The starting design was a 92-residue minibinder against a DUF3168 domain-containing protein from Micromonospora. All structures and outcomes here were computed, with binding judged from modelled interfaces rather than measured.

Target sequence: MTGTNVYAAKKALFDGLAALTAPGQPLEGIQVAYAFPGDVELECVYGGGVRFVHDDETAERWVVTGEVALISVYIRVNRKEPRAVAAADTRCAAIFGQIVSVLRSYPSLGGGMTVTGVTQGQGDYDQPQDETVSVLGVQVRVESQITYGAGG

Starting binder: GPELEPVPLRRALKASVVRSVEVVQVAPDRLEVTVTTTDGRRYSERVPRRPGFGSIATALIDVYDAAAGRPVRLRVDLHIEDDIVHAAVKVD

Predicted complex (target, then binder):
Amino acid sequence: MTGTNVYAAKKALFDGLAALTAPGQPLEGIQVAYAFPGDVELECVYGGGVRFVHDDETAERWVVTGEVALISVYIRVNRKEPRAVAAADTRCAAIFGQIVSVLRSYPSLGGGMTVTGVTQGQGDYDQPQDETVSVLGVQVRVESQITYGAGG
Amino acid sequence: GPELEPVPLRRALKASVVRSVEVVQVAPDRLEVTVTTTDGRRYSERVPRRPGFGSIATALIDVYDAAAGRPVRLRVDLHIEDDIVHAAVKVD
């Protein structure tokens, strides 16, 4: 019995994004990783924390409940030039736009899991010596159903 | 003086000269990254910390690689989420 689909959703989401890094695909040349990678490349999309909520109304008798999973996705752009924050921010937004376009077109993750939107975003930046780094963090909403089995 | 507060840290070390990395919060808006090389020497750099559900920082730290007999610049990329620091350490 599975109590949450949240990790299956994260895995399916990142497997799907990773499949789009091939030549000619929307995320060509971009590093995609399930978690913050040990060798982060100049353009990287990686997974962060997760959380979920169950729908209390459908949890009667512990038979079935709806699950809303929120999966943090970070888009990180490193430019090997100083004072390029606006350019790095713009590239983060462009990569985000490609991700949104793909998820709108192909919202099913399999296993009864569906991407239903993006719920919030926050950006940050850093300017180490002679470099610029921008990160855009968003939360991807995935809806599914948890089946506990037949009532009682 | 400022209080030193250890932070929960997850790390990936991709540089053989590095024995360990530590991160300490030295102010509400500042972290101190310390790398210990395999010969036991310690090197530190301070980087900004911003609140939010996810933020980043990078420290560039010049260390001596005793096995190679030359200086090496290390890159420490940080991702900070929910007060947990994820550090990736490699040769720049």
């Amino acid at each position: 019995m599975t109590g949450t689909n949240v990790y299956a959703a994260k895995k399916a989401l990142f497997d799907g994004l990773a499949a789009l890094t091939a030549p000619g695909q929307p995320l060509e040349g971009i590093q995609v990783a399930y978690a913050f990678p040990g060798d982060v490349e100049l353009e990287c999309v990686y997974g962060g924390g997760v959380r979920f909520v169950h729908d209390d109304e459908t949890a009667e008798r512990w038979v079935v409940t709806g699950e809303v999973a929120l999966i943090s996705v970070y888009i990180r752009v490193n430019r090997k030039e100083p004072r390029a924050v606006a350019a790095a921010d713009t590239r983060c937004a462009a990569i985000f736009g490609q991700i949104v376009s793909v998820l709108r077109s192909y919202p099913s993750l399999g296993g009864g899991m569906t991407v239903t939107g993006v719920t919030q975003g926050q950006g940050d930046y850093d300017q180490p010596q002679d470099e610029t780094v921008s990160v855009l963090g968003v939360q991807v909403r995935v809806e599914s159903q948890i089946t506990y089995g037949a009532g009682g | 003086g400022p209080e030193l507060e250890p932070v929960p840290l997850r790390r990936a070390l991709k540089a053989s000269v590095v024995r360990s990395v530590e991160v300490v919060q030295v102010a509400p808006d500042r972290l101190e990254v310390t790398v210990t090389t395999t010969d036991g020497r310690r090197y530190s750099e301070r980087v900004p910390r911003r609140p939010g559900f996810g933020s980043i920082a990078t420290a560039l730290i010049d260390v001596y690689d005793a096995a190679a007999g030359r200086p090496v610049r290390l890159r420490v990329d940080l991702h900070i989420e929910d007060d947990i620091v994820h550090a990736a350490v490699k040769v720049d």

The binder lay across the target's sheet. Its strand 5 made backbone hydrogen bonds to target Asp124 and Asp126, and the preceding loop rested Phe53 against target Tyr74. Strands 6 and 7 faced target Tyr46, Tyr74 and the loop from Phe36 to Val40. Below, mutated residues are always the binder's, and the residues they touch are the target's.

## Variant 1

Ile56→Leu, Arg75→Phe and Glu81→Gln changed three interface positions. Ile56 had lain against Tyr125, Asp126, Val133 and Val135, Arg75 had formed a salt bridge with Glu131, and Glu81 had hydrogen-bonded to Tyr74 and the Gly49 backbone. Predicted affinity decreased sharply, and the binder could not be placed reliably. Removing two charged partners may have mattered more than the conservative leucine swap.

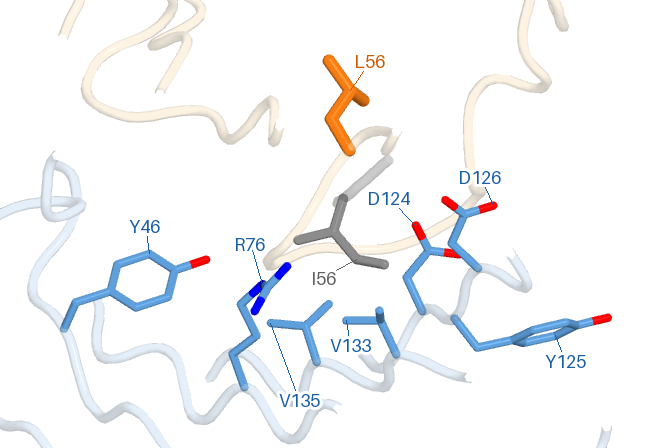
Ile56→Leu, overlaid on the earlier pose near target Tyr125, Val133 and Val135, with the old side chain gray, the new one orange and target residues blue. Here and below, any dashes link polar atoms that lie close in one sampled model; the text counts only contacts that most of the models share.

## Variant 2

Leu4→Arg in a loop, Leu9→Val in strand 1 and Glu45→Arg in strand 4 replaced residues with no lasting target contact. Predicted affinity increased, making this the running best. The new side chains also stayed clear of the target, although binder Ala12 now met Gly38. The added positive charge may have suited the acidic residues on this face, but the contacts offered little explanation.

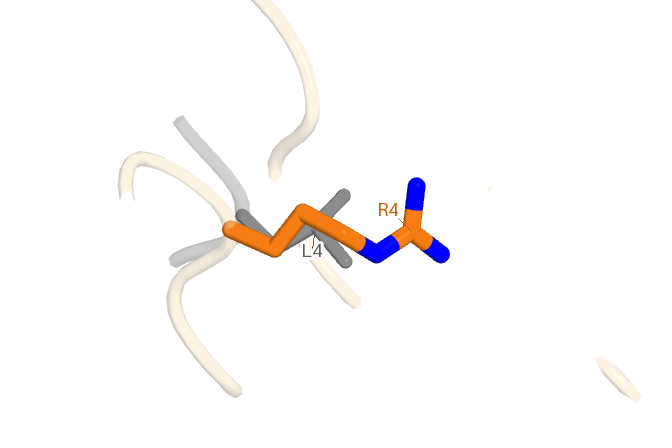
Leu4→Arg, with no target residue near enough to draw.

## Variant 3

Pro48→Ser, Ser55→Asn and Leu60→Phe altered residues that only grazed Asp126, Asp124 and Gln129, respectively. The result was a decrease in predicted affinity, and the mutations were dropped. Asn55 made a backbone hydrogen bond to Asp124 and Phe60 brushed Pro128, Gln129 and Glu131. However, binder Arg50 lost its salt bridge to Asp124 and binder Phe53 no longer rested on Tyr74, losses that probably outweighed the gains.

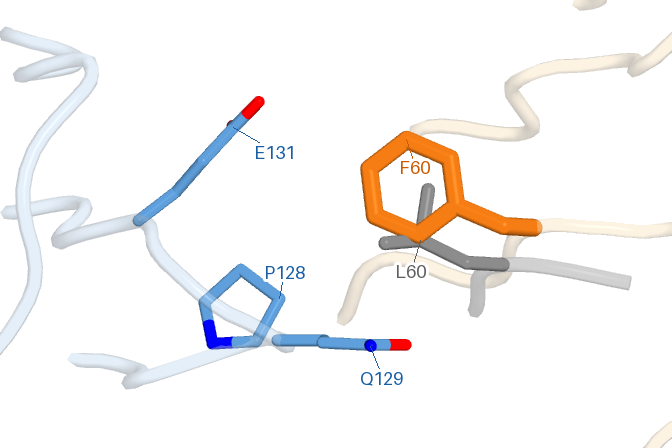
Leu60→Phe beside target Pro128, Gln129 and Glu131.

## Variant 4

This variant combined Ala12→Thr, Ser55→Tyr and His79→Leu. Ala12 had touched Gly38, Ser55 had skimmed Asp124, and His79 had sat among Phe36, Tyr46 and Tyr74, hydrogen-bonding to Tyr46. Predicted affinity decreased greatly, with no dependable binding mode. Leucine could supply neither histidine's flat ring nor its hydrogen bond, a plausible cause, though the bulky Tyr55 may have contributed.

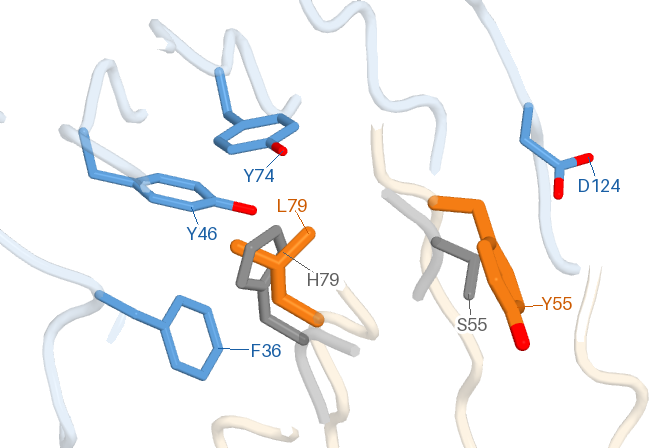
His79→Leu and Ser55→Tyr with target Phe36, Tyr46, Tyr74 and Asp124.

## Variant 5

The mutations were Pro48→Leu, Arg75→Leu and Asp92→Tyr. Pro48 had lightly touched Asp126, and Asp92 had lain near the like-charged Glu131. In the running best, Arg75 paired with Glu131 and hydrogen-bonded to Asn78, despite the positive Arg76 and Lys80 nearby. A large decrease in predicted affinity followed, and the pose became uncertain. Hydrophobic side chains were probably a poor match for this charged patch.

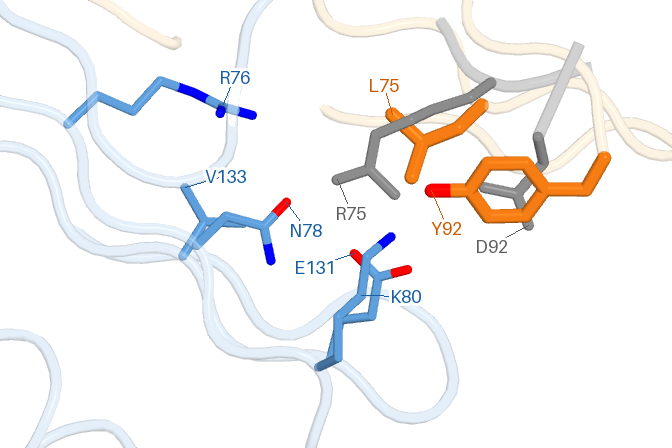
Arg75→Leu and Asp92→Tyr, overlaid on the earlier pose near target Arg76, Asn78, Lys80 and Glu131.

## Variant 6

Gly54→Thr and Ser55→Tyr enlarged small residues that had slight contact with Asp124 and, for Gly54, Tyr74. Arg75→Glu reversed the charge facing Glu131. Predicted affinity decreased steeply, leaving no trustworthy pose. Glutamate might have complemented target Arg76 and Lys80, but it gave up the pairing with Glu131. Crowding at the entry to strand 5 was another possibility.

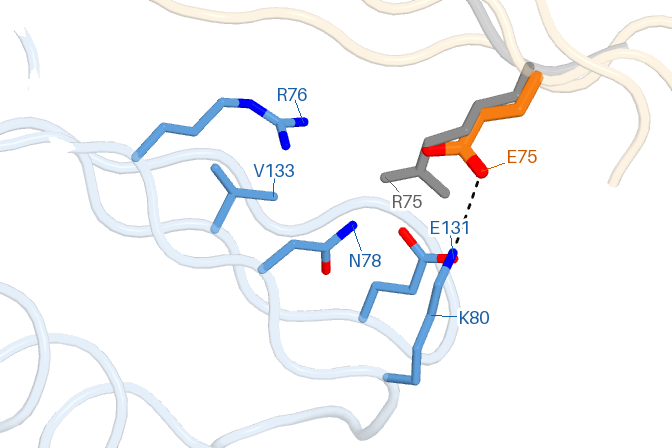
Arg75→Glu among target Arg76, Asn78, Lys80 and Glu131.

## Variant 7

Arg42→Thr, Thr58→Phe and Asp77→Glu came together. Arg42 had no regular target contact, Thr58 had touched Pro128 and bonded through its backbone to Asp126, and Asp77 had formed a salt bridge with Arg76. Predicted affinity showed a large decrease, and docking was unreliable. A bulky ring may have disturbed the strand pairing, or the longer acid may have misaligned the salt bridge.

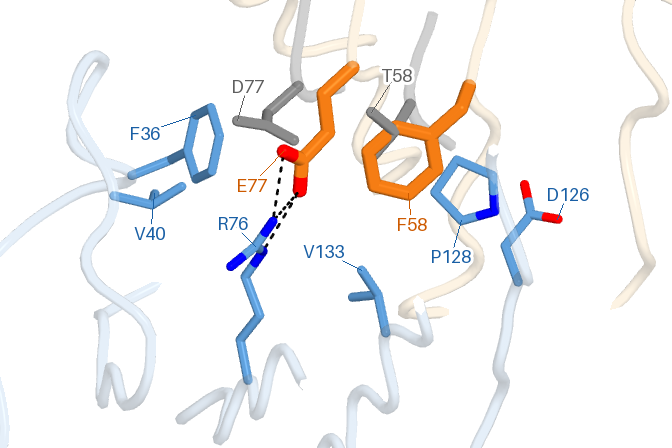
Thr58→Phe and Asp77→Glu near target Arg76, Asp126 and Pro128.

## Variant 8

Arg11→Ala in strand 1 and Pro71→Arg in strand 6 changed residues that did not consistently reach the target. Predicted affinity increased, and both mutations entered the running best. Neither new residue made a contact, and binder Lys90 lost its hydrogen bond to the Val40 backbone, so the interface did not explain the gain. Removing a proline may have helped the binder's own strand.

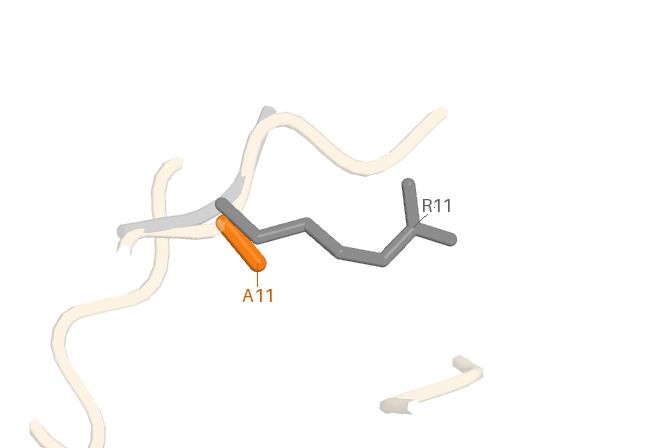
Arg11→Ala, with no target residue within drawing range.

## Variant 9

Arg75→Tyr, Leu78→Trp and Asp92→Gln replaced the salt-bridge partner of Glu131, a residue grazing Phe36, and the acid near Glu131. Predicted affinity decreased heavily, and no convincing complex emerged. Every replacement of Arg75 so far had ended this way, suggesting that its charge or reach mattered, although it was never changed alone. Tryptophan could also have strained the binder's fold.

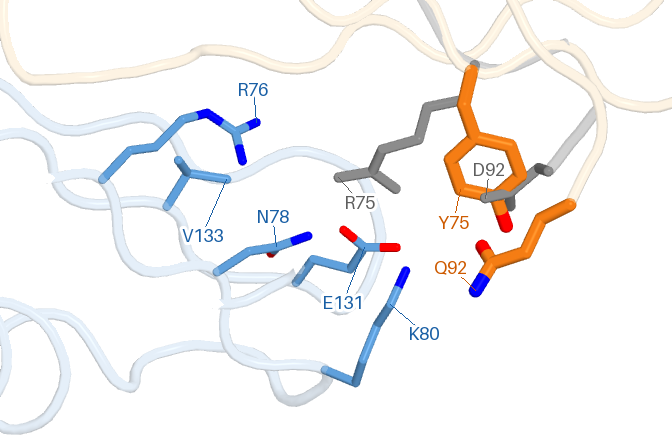
Arg75→Tyr and Asp92→Gln, overlaid on the earlier pose near target Arg76, Lys80 and Glu131.

## Variant 10

This variant carried Ser55→His, Leu60→Phe and Asp92→Glu. Ser55 had been in light contact with Asp124, Leu60 had rested on Gln129, and Asp92 had sat near Glu131. Predicted affinity was essentially unchanged, and the running best stood. His55 lay against Asp124, Phe60 reached Pro128 as well as Gln129, and Glu92 kept the like-charge pairing. Extra contact at these sites apparently added little.

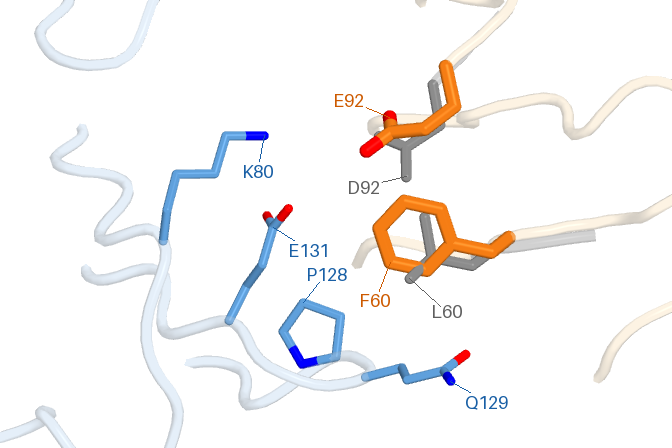
Leu60→Phe and Asp92→Glu with target Lys80, Pro128, Gln129 and Glu131.

## Variant 11

Ala12→His, Gly52→Leu and Ile56→Phe each added bulk. Ala12 had touched Gly38, Gly52 had skimmed Gln122, and Ile56 had covered Tyr125, Asp126, Val133 and Val135 while bonding through its backbone to Asp124. An increase in predicted affinity made this the running best.

His12 stayed against Gly38, Leu52 settled on Gln122, and Phe56 spanned the same patch plus Asp124, though without the backbone bond. Binder Arg50 gained a salt bridge to Asp126 and binder Thr58 a hydrogen bond to Arg76, while binder Phe53 lost its backbone bond to Tyr74. Fuller coverage of the sheet and the new polar contacts probably helped, but no single mutation could be credited.

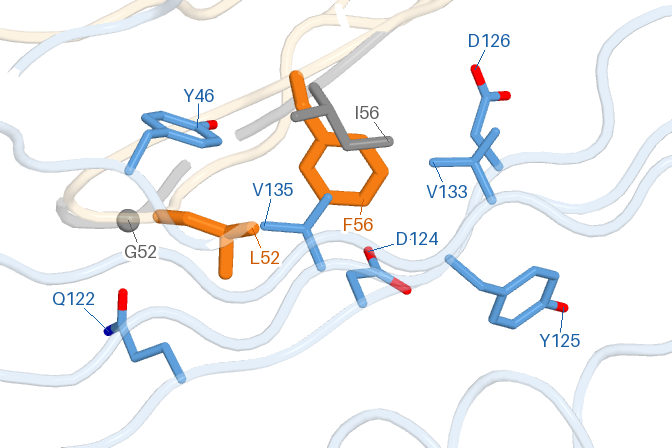
Ile56→Phe and Gly52→Leu against target Gln122, Asp124, Tyr125, Val133 and Val135.

## Variant 12

Arg50→Phe and Leu52→Phe in the loop accompanied Ala87→Leu in strand 7. Arg50 had bridged Asp124 and Asp126 and hydrogen-bonded to the Tyr125 backbone, Leu52 had rested on Gln122, and Ala87 had brushed Phe36. Predicted affinity decreased markedly. Phe52 and Leu87 kept their predecessors' contacts, but Phe50 no longer engaged the target, pointing to the lost salt bridges as the likely cause.

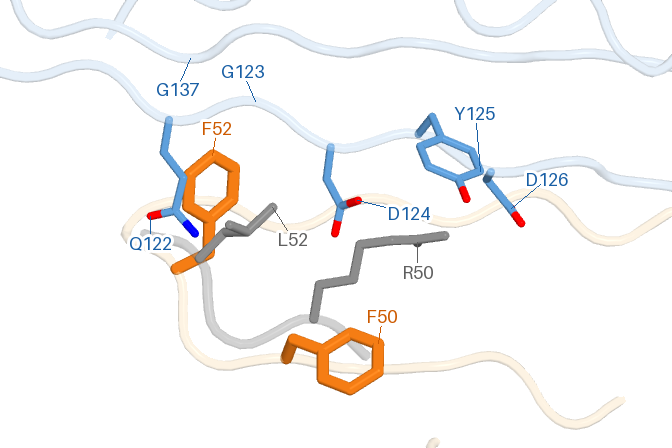
Arg50→Phe and Leu52→Phe near target Gln122, Asp124, Tyr125 and Asp126.

## Variant 13

The mutations were Lys14→Phe, Leu60→Phe and Lys90→Gln. Lys14 had touched Gly38 and Leu60 Gln129, while Lys90 had paired with Asp39 and hydrogen-bonded to the Val40 backbone. There was a large decrease in predicted affinity. Phe14 still met Gly38 and Phe60 spread onto Pro128 and Glu131, but Gln90 made only glancing contact. Since Phe60 had appeared in the neutral variant 10, the loss of positive charge near Asp39 seemed the likelier reason.

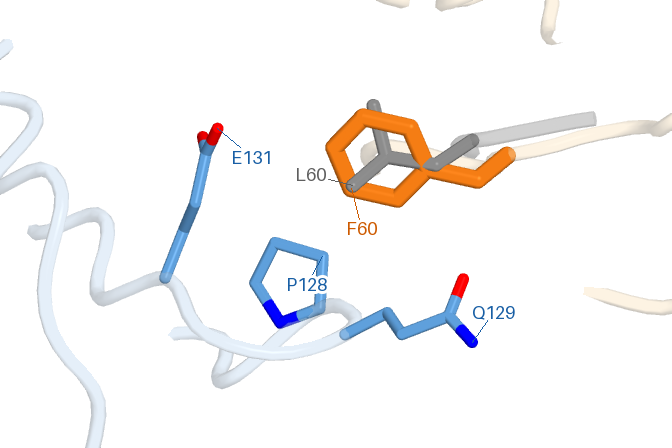
Leu60→Phe alongside target Pro128, Gln129 and Glu131.

## Variant 14

Arg50→Lys and Glu81→Asp preserved both charges. Arg50 had bridged Asp124 and Asp126, and Glu81 had lain against Gly48 and Tyr74, hydrogen-bonding to Tyr74 and Gly49. Predicted affinity decreased sharply. Lys50 touched Asp124 and bonded to the Tyr125 backbone but formed neither salt bridge, and Asp81 retained only the Gly49 bond. Charge alone seemed insufficient without arginine's broad tip or glutamate's reach.

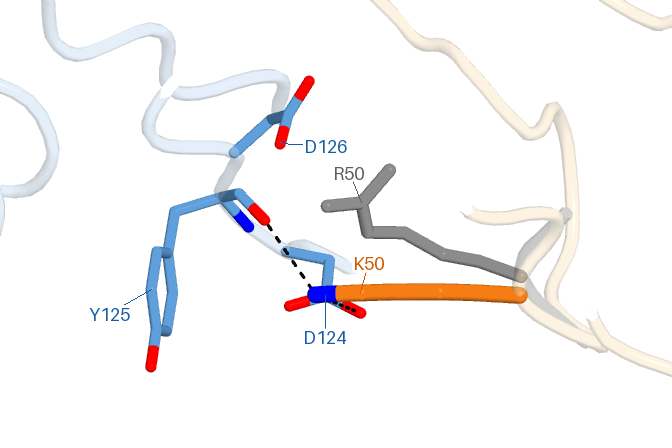
Arg50→Lys beside target Asp124, Tyr125 and Asp126.

## Variant 15

His12→Ala and Leu52→Gly restored the original residues facing Gly38 and Gln122, while Phe56→Pro replaced the ring over Tyr125, Val133 and Val135. Predicted affinity decreased, and the variant was set aside. Ala12 and Pro56 kept their predecessors' neighbours, but Gly52 only skimmed Gln122. Binder Arg50 lost Asp126 and binder Thr58 lost Arg76, suggesting that the larger side chains had supported those interactions.

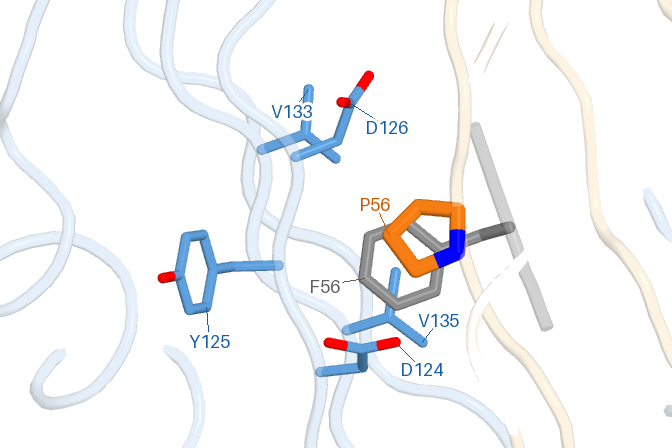
Phe56→Pro over target Asp124, Tyr125, Asp126, Val133 and Val135.

## Variant 16

Arg50→Asn and Phe53→Ala shortened two loop residues. Arg50 had engaged Asp124 and Asp126, and Phe53 had covered Tyr74, Gln122, Gly137, Val138 and Gln139. The decrease in predicted affinity was large. Asn50 hydrogen-bonded to Asp124, Ala53 touched only that aspartate, and binder Leu60 left Gln129. Losing both the salt bridges and the ring over a glycine-lined patch probably accounted for it.

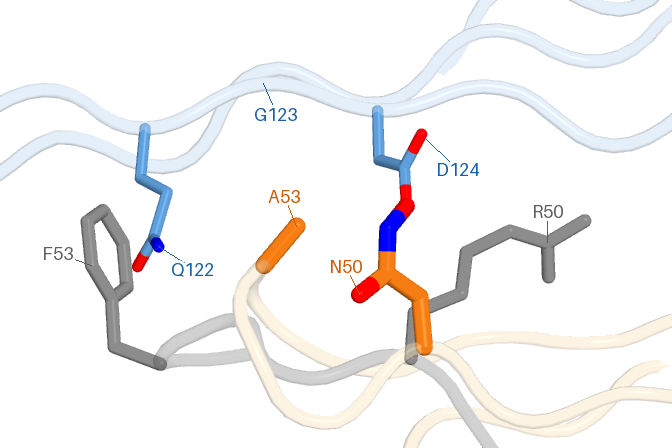
Phe53→Ala and Arg50→Asn near target Gln122, Gly123 and Asp124, with the old binder overlaid on the new pose.

## Variant 17

Arg50→Tyr and Phe56→Gln changed the partner of Asp124 and Asp126 and the ring covering Tyr125, Val133 and Val135. Predicted affinity decreased greatly. Tyr50 merely grazed Asp124 and Tyr125, while Gln56 touched Val135 and hydrogen-bonded to Arg76. That bond apparently could not make up for the lost salt bridges and hydrophobic cover.

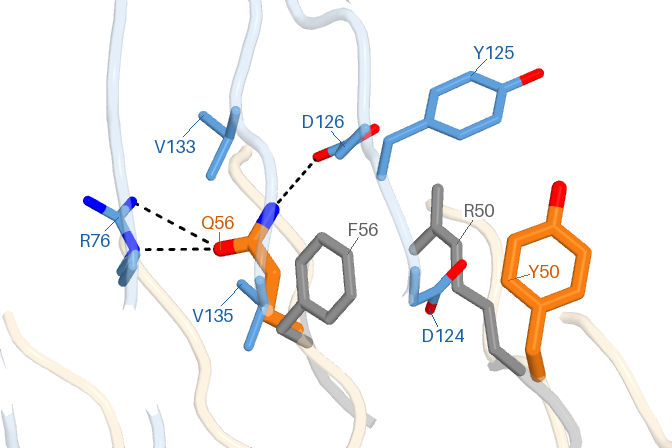
Phe56→Gln and Arg50→Tyr with target Arg76, Asp124, Tyr125, Asp126 and Val135.

## The overall best

Variant 11 was the best design, with a confidently modelled interface and a large increase in predicted affinity over the start. It carried Leu4→Arg, Leu9→Val, Arg11→Ala, Ala12→His, Glu45→Arg, Gly52→Leu, Ile56→Phe and Pro71→Arg.

Final binder: GPEREPVPVRAHLKASVVRSVEVVQVAPDRLEVTVTTTDGRRYSRRVPRRPLFGSFATALIDVYDAAAGRRVRLRVDLHIEDDIVHAAVKVD

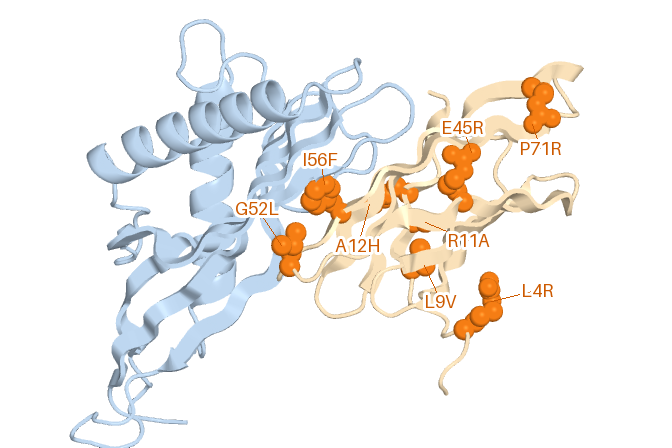
The final complex, with the target pale blue, the binder pale orange and side chains that differ from the start as orange spheres.

## What the target wants

The predictions favored hydrophobic cover of the target's sheet: binder Phe53 over Tyr74 and Gly137, Phe56 over Tyr125, Val133 and Val135, and Leu52 against Gln122. Around these, they favored well-fitted polar partners: binder Arg50 for Asp124 and Asp126, Arg75 for Glu131, Asp77 for Arg76, Lys90 for Asp39, His79 for Tyr46, and Glu81 for Tyr74 and Gly49. A compact Thr58 maintained the backbone pairing with target Asp126.

They disfavored variants that replaced those polar partners, even with the same charge, or that removed the rings at binder positions 53 and 56. Extra bulk at binder positions 55 and 60 brought no predicted gain, whereas some changes away from the interface did. Because mutations always came in groups, each single-residue preference remained an inference.